# Fitting a nanobody to a helical surface of mixed chemistry

A helical surface that mixes hydrophobic side chains with charged ones poses a chemical problem: a binder has to cover the oily parts while leaving nearby charges either paired or in water. Here the surface belonged to a polymerase beta nucleotidyltransferase domain-containing protein from Candidatus Gribaldobacteria, and the binder was a 115-residue nanobody.

Target sequence: MVMNLKINKGKIKEIAQKYNLEMVLLFGSQVNGRTKPDSDIDIAYSAQKLLSTDEKIGLNNELCDLFHKDIVDQVDIRNANPLLLHEISTNSQLLFGKEIDYIKFRTRAFRVFIDSESLFKLKESLIKKRQKFLSEMIYAK

Starting nanobody: QVQLVESGGGLVQAGGSLRLSCAASGFISSDGVWAWYRQAPGKEREWVAAIFTSSDSQKYADSVKGRFTISRDNAKNTVYLQMNSLKPEDTAVYYCYVVQSRNYWGQGTQVTVSA

Modelled complex:
Amino acid sequence: MVMNLKINKGKIKEIAQKYNLEMVLLFGSQVNGRTKPDSDIDIAYSAQKLLSTDEKIGLNNELCDLFHKDIVDQVDIRNANPLLLHEISTNSQLLFGKEIDYIKFRTRAFRVFIDSESLFKLKESLIKKRQKFLSEMIYAK
Amino acid sequence: QVQLVESGGGLVQAGGSLRLSCAASGFISSDGVWAWYRQAPGKEREWVAAIFTSSDSQKYADSVKGRFTISRDNAKNTVYLQMNSLKPEDTAVYYCYVVQSRNYWGQGTQVTVSA
């Protein structure tokens, strides 16, 4: 069963204003429609300045209350690795923020991903070559 | 809101050339990116080339560098992929992709390269 999450945009705006967030995105399974009964809520955000540990905890509590969940995974976009940035940029919904800022984010995430892609493919190729070499040593004996 | 239509695919002999076109209907922001992807039978869809609308900078996958060229005609709202020195491993369905506030994909155009 695919569940469409009903989102209170007014409460998202209040939370974003309280924590000085510039952009709030829903991403992951809730956007691509592959939800299961216990699927997590994944939230990415951008803030004007880095949130303190206490602010991150407070934000998480507010998000958990909003979505009626015990667990909400939250990610500061500035701290996401390239693979996570790609996931967020390709499978997300803008909950709060300017559409132009969202487009700029997605364009930057795309550039980072393609600049990193050849390294990811090389790493995968080297792992496969080592696994094949080790397999051939075992079976040759 | 935006529709992408690819054209220019077909059958070509190894060493030959094809030019793919992707025409967009609707607004494309000056801050987006156009890309070509391809999907060979039994494989995952992979990125081929991209052009960034604000800078006109171009990027290519290693497998096509020096053989493929991406270009854009802003007046026609169209992106092209010039494919030269084609190889059988270039055989795939080629998809146009546009990054805006949503993901926009074309229907795909088949490219078949025979030995």

Every structure, and every gain, loss or unchanged result, was a computational estimate rather than a measurement. Numbering runs sequentially along each chain, without an antibody scheme. Each variant was made from the template, meaning the best design up to that point.

In the starting model, the binder's V33, A35, Y37, A50, F52 and Y97 gathered around target F110. Binder W47 lay against target I114, binder K59 paired with target D115, and the CDR3 loop hydrogen-bonded to target R106.

## CDR3 beside target R106

The first replacement, N to D at position 103, probably left the binder holding the target more tightly, according to the prediction. The asparagine had hydrogen-bonded to target R106 and the backbone of target T90. Aspartate, similar in size but negative, gave up the T90 bond and formed a salt bridge with R106, plausibly a better match for arginine. Binder S29 and Q100 also settled against target I103. This variant became the template.

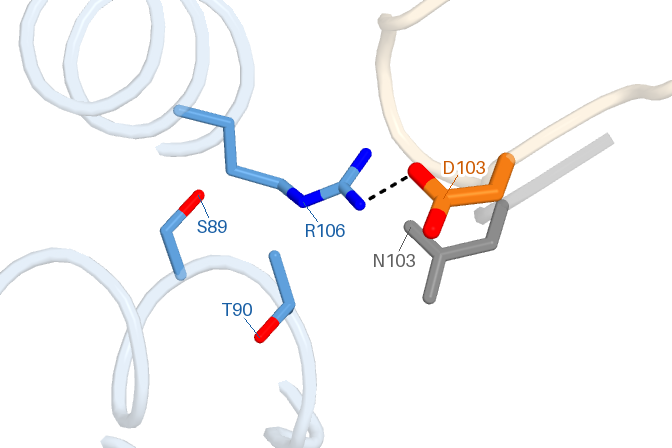
N to D at position 103, with the old side chain gray, the new one orange, and target S89, T90 and R106 blue. In every panel, a dashed line is a polar contact in that particular model; only those that persist from model to model count as bonds in the text.

## The loops along target residues 99 to 114

With D to P at position 31 applied, predicted binding was greatly reduced. The aspartate had rested on target I100 and K104 while its backbone hydrogen-bonded to target T107. With proline, the binder could not be placed reliably. Proline's ring restricts the backbone, which may have distorted CDR1.

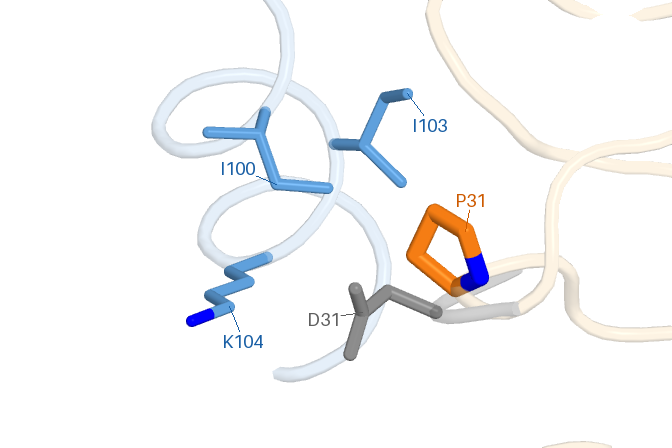
D to P at position 31, overlaid on the template's pose beside target I100, I103 and K104.

As far as modelled binding went, combining S to E at position 29, G to L at position 32 and F to L at position 52 was highly detrimental. In the template, binder S29 met target I103, binder G32 grazed target I103 and T107, and binder F52 spanned target T107, F110, R111 and I114. No dependable complex emerged for the variant. Crowding at the glycine or loss of the aromatic ring could have been responsible, but no replacement was isolated.

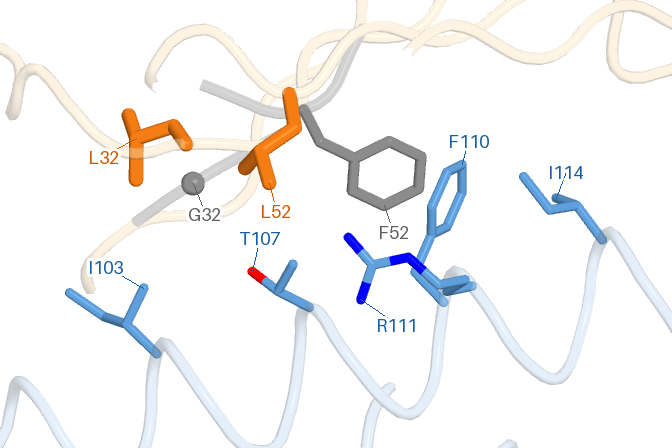
F to L at position 52 and G to L at position 32, overlaid on the template's pose with target I103, T107, F110, R111 and I114.

S to A at position 101 was predicted to leave the binder attached far less tightly. The serine had hydrogen-bonded to target E99 and lain against both it and target I103. The alanine variant found no convincing placement. Removing a hydroxyl is a small change, and these contacts did not explain so large a loss.

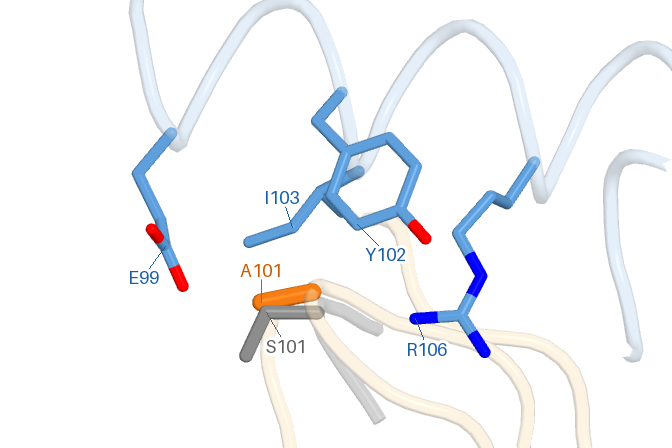
S to A at position 101, near target E99, Y102, I103 and R106.

With D to E at position 31 applied, computed binding was enhanced. Glutamate kept the charge and the contacts with target I100 and K104, and its extra methylene apparently let it reach target I103 too. The backbone hydrogen bond to target T107 passed from binder position 31 to G32, and binder S101 met target Y102. Binder S29, V33 and F52 lost their contacts with target I103, T107 and I114, respectively. E31 joined D103 in the template.

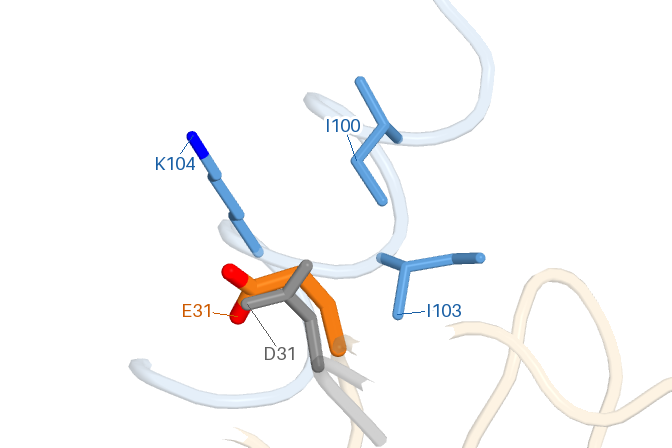
D to E at position 31, against target I100, I103 and K104.

For predicted binding, the combination of E to D at position 31, G to T at position 32 and F to L at position 52 was strongly detrimental. It altered the residue lying across target I100, I103 and K104, the glycine bonded to target T107, and the ring covering target F110. No trustworthy bound arrangement remained, so the damage could not be apportioned.

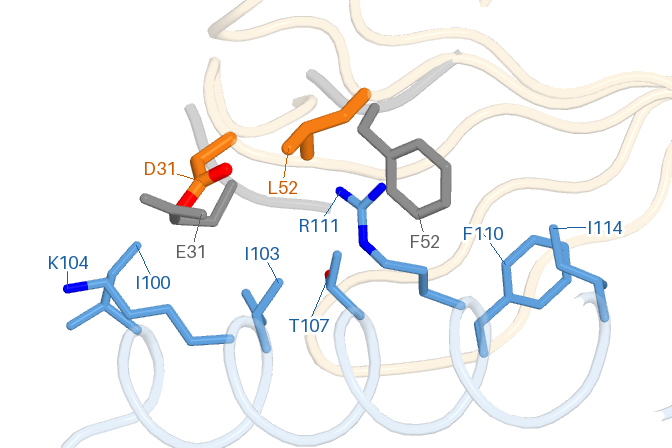
F to L at position 52 and E to D at position 31, overlaid on the template's pose with target I100, I103, K104, T107, F110, R111 and I114.

E to V at position 31 probably loosened the binder's hold, as modelled. Valine still touched target I103 and K104 but no longer reached I100. The backbone bond to target T107 moved back from binder G32 to position 31, and binder S101 lost target Y102. New contacts from binder S29, A35 and Q100 did not compensate. A short, branched hydrophobe seemed to fit this patch less well than flexible glutamate, which stayed.

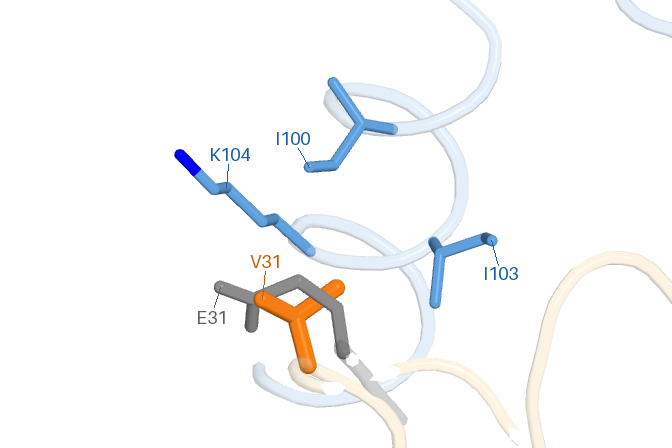
E to V at position 31, beside target I100, I103 and K104.

With S to A at position 101 applied again, now alongside E31, predicted binding was roughly maintained. Alanine still touched target E99 but lost the hydrogen bond to it and the contact with target Y102, while binder V33 regained target T107. The hydroxyl appeared dispensable here, although the same replacement had been very costly with D31. A result on one template therefore need not transfer to another. The template kept its serine.

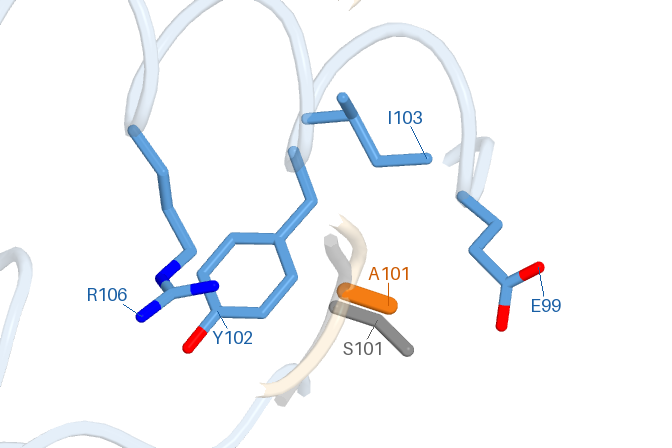
S to A at position 101, with target E99, Y102, I103 and R106.

## Target F110 and the surrounding side chains

As far as computed binding went, S to E at position 57, V to L at position 99 and S to A at position 101 were together beneficial. Binder S57 had only brushed target R111, whereas glutamate formed a salt bridge with it. Leucine kept valine's contact with target R106 and extended to target F110. Alanine lay against target E99 and Y102 without serine's hydrogen bond.

Elsewhere, binder V33 regained target T107, binder Y97 eased away from target F110, and binder R102 lost its backbone bond to target R106. Since alanine alone had been neutral, the new charge pair, the added hydrophobic reach or both likely supplied the gain. All three replacements entered the template.

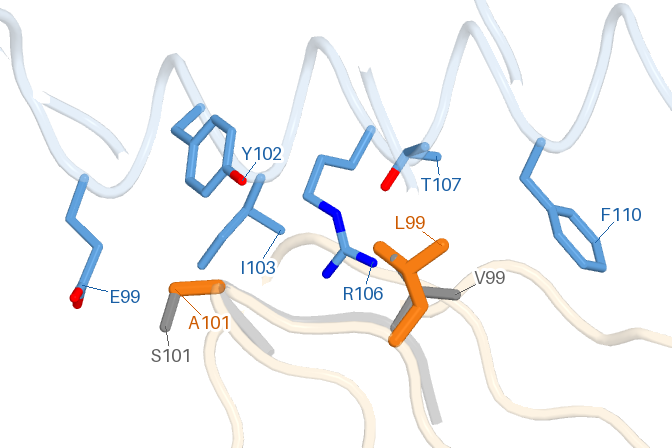
S to A at position 101 and V to L at position 99, among target E99, Y102, I103, R106, T107 and F110.

Together, K to P at position 59, Y to S at position 97 and D to Y at position 103 were expected to leave the binder far more loosely bound. Proline still touched target I114 but could not replace lysine's salt bridge with target D115. The new tyrosine leaned on target T90 in place of the bridge to target R106, and serine made no lasting target contact. Losing both charge pairs was a plausible cause, though position 97 may also have contributed.

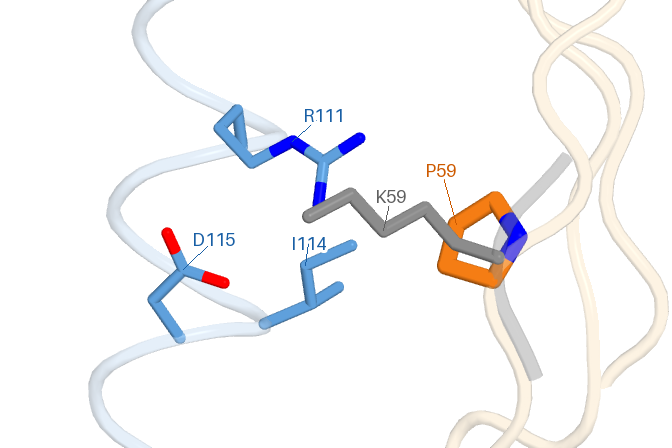
K to P at position 59, near target R111, I114 and D115.

With Y to D at position 97 applied alone, modelled binding was sharply reduced. The tyrosine had only skimmed target R106 and F110, and aspartate made no persistent contact, so direct interactions explained little. Farther away, binder E31 lost target I103, binder G32 lost its bond to target T107, and binder K59 lost its bridge to target D115. The aromatic ring may have supported the shape of the binding face.

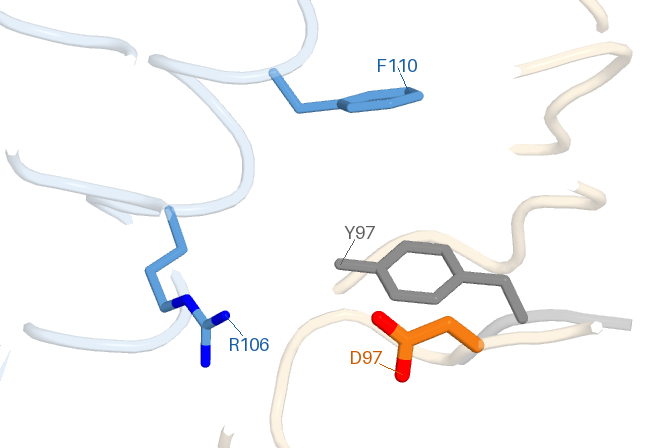
Y to D at position 97, beside target R106 and F110.

In terms of predicted binding, E to D at position 57 was essentially neutral. The shorter acid still bridged to target R111, suggesting that either length could deliver the charge. Binder K59 also came near that arginine, a potentially repulsive pairing with no evident net cost. The template retained E57.

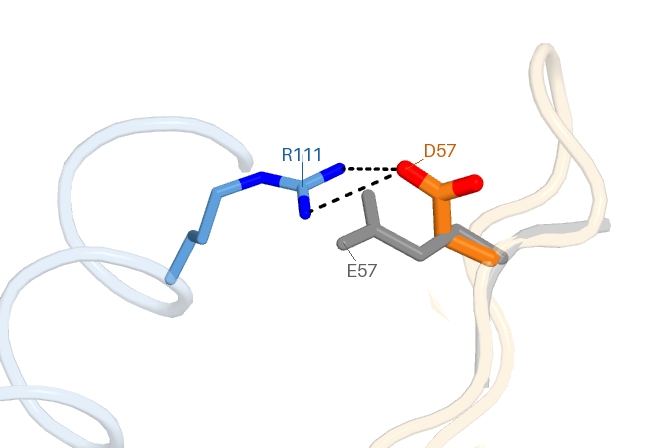
E to D at position 57, facing target R111.

E to D at position 31, L to V at position 99 and R to F at position 102 jointly left the binder with a much weaker predicted grip. Aspartate lost target I103, and valine lost target F110. Binder R102 had scarcely met target R106. In the variant, the backbones of binder F102 and A101 both bonded to it, but this was not enough. Shortening the side chains at 31 and 99 probably cost useful packing, although the phenylalanine's own effect was not separated.

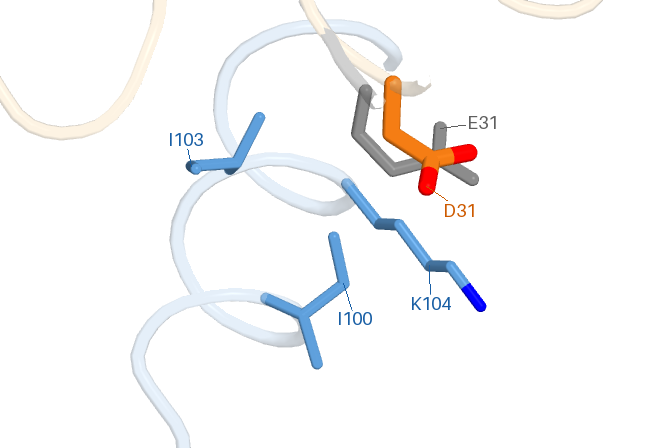
E to D at position 31, with target I100, I103 and K104.

With E to L at position 31, F to L at position 52 and D to K at position 103 applied, computed binding fell steeply. Binder L31 touched the same residues as glutamate had, but binder L52 kept only target R111, losing T107 and F110. Lysine abandoned the salt bridge with target R106 and instead hydrogen-bonded to target N91 and the backbone of T90. The lost ring and the reversed charge were the likeliest causes.

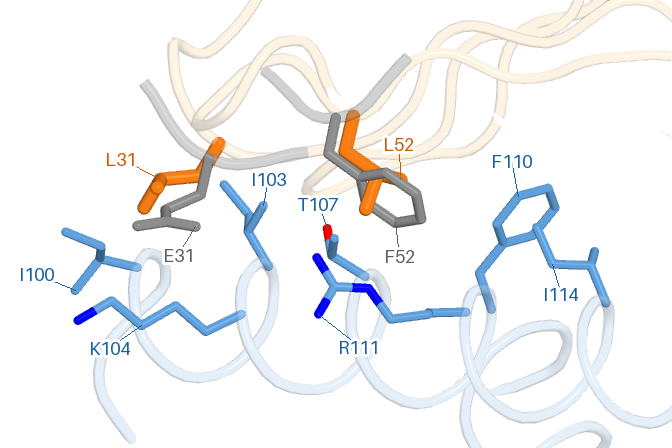
E to L at position 31 and F to L at position 52, along target I100, I103, K104, T107, F110, R111 and I114.

As far as expected binding went, F to N at position 52 was detrimental. Phenylalanine had covered target T107, F110 and R111, whereas the small, polar asparagine merely grazed T107. This single replacement suggested that a broad nonpolar face suited the position, and F52 stayed.

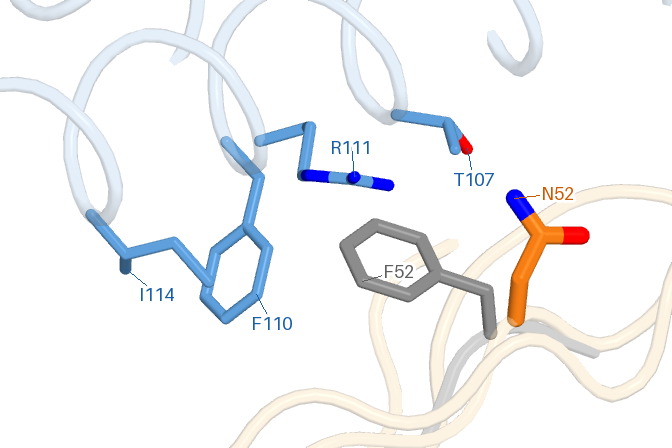
F to N at position 52, near target T107, F110, R111 and I114.

## The whole interface

The best design overall carried D to E at position 31, S to E at position 57, V to L at position 99, S to A at position 101 and N to D at position 103. Its interface was modelled with confidence, and its predicted binding was far better than that of the starting nanobody.

Final nanobody: QVQLVESGGGLVQAGGSLRLSCAASGFISSEGVWAWYRQAPGKEREWVAAIFTSSDEQKYADSVKGRFTISRDNAKNTVYLQMNSLKPEDTAVYYCYVLQARDYWGQGTQVTVSA

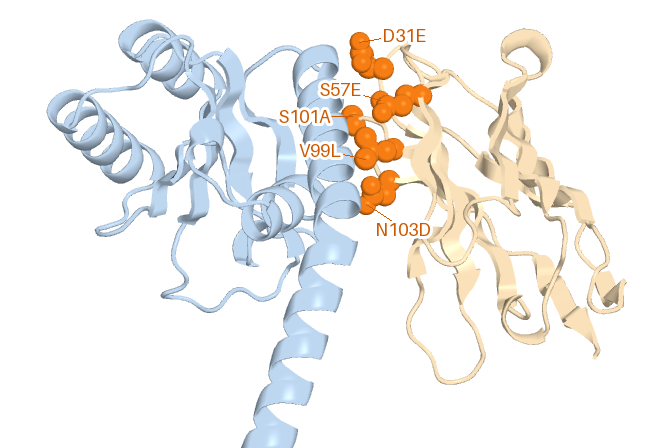
The final complex, with the target pale blue, the binder pale orange and the side chains that differ from the start as orange spheres.

The predictions favored hydrophobic cover for target F110, supplied by binder V33, A50, F52 and L99, with Y97 retained nearby and W47 against target I114. Around this patch they favored complementary charges: aspartate at binder position 103 for target R106, either acid at 57 for target R111, and lysine at 59 for target D115. In CDR1, glutamate at 31 fared best across target I100, I103 and K104, next to a glycine whose backbone bonded to target T107. Binder position 101 accepted serine or alanine once E31 was present.

The predictions disfavored proline or valine at binder position 31 and small polar residues in place of the rings at 52 and 97. Larger residues at 32, leucine at 52 and loss of the charge pairs at 59 and 103 also looked worth avoiding, though that evidence came only from combined replacements.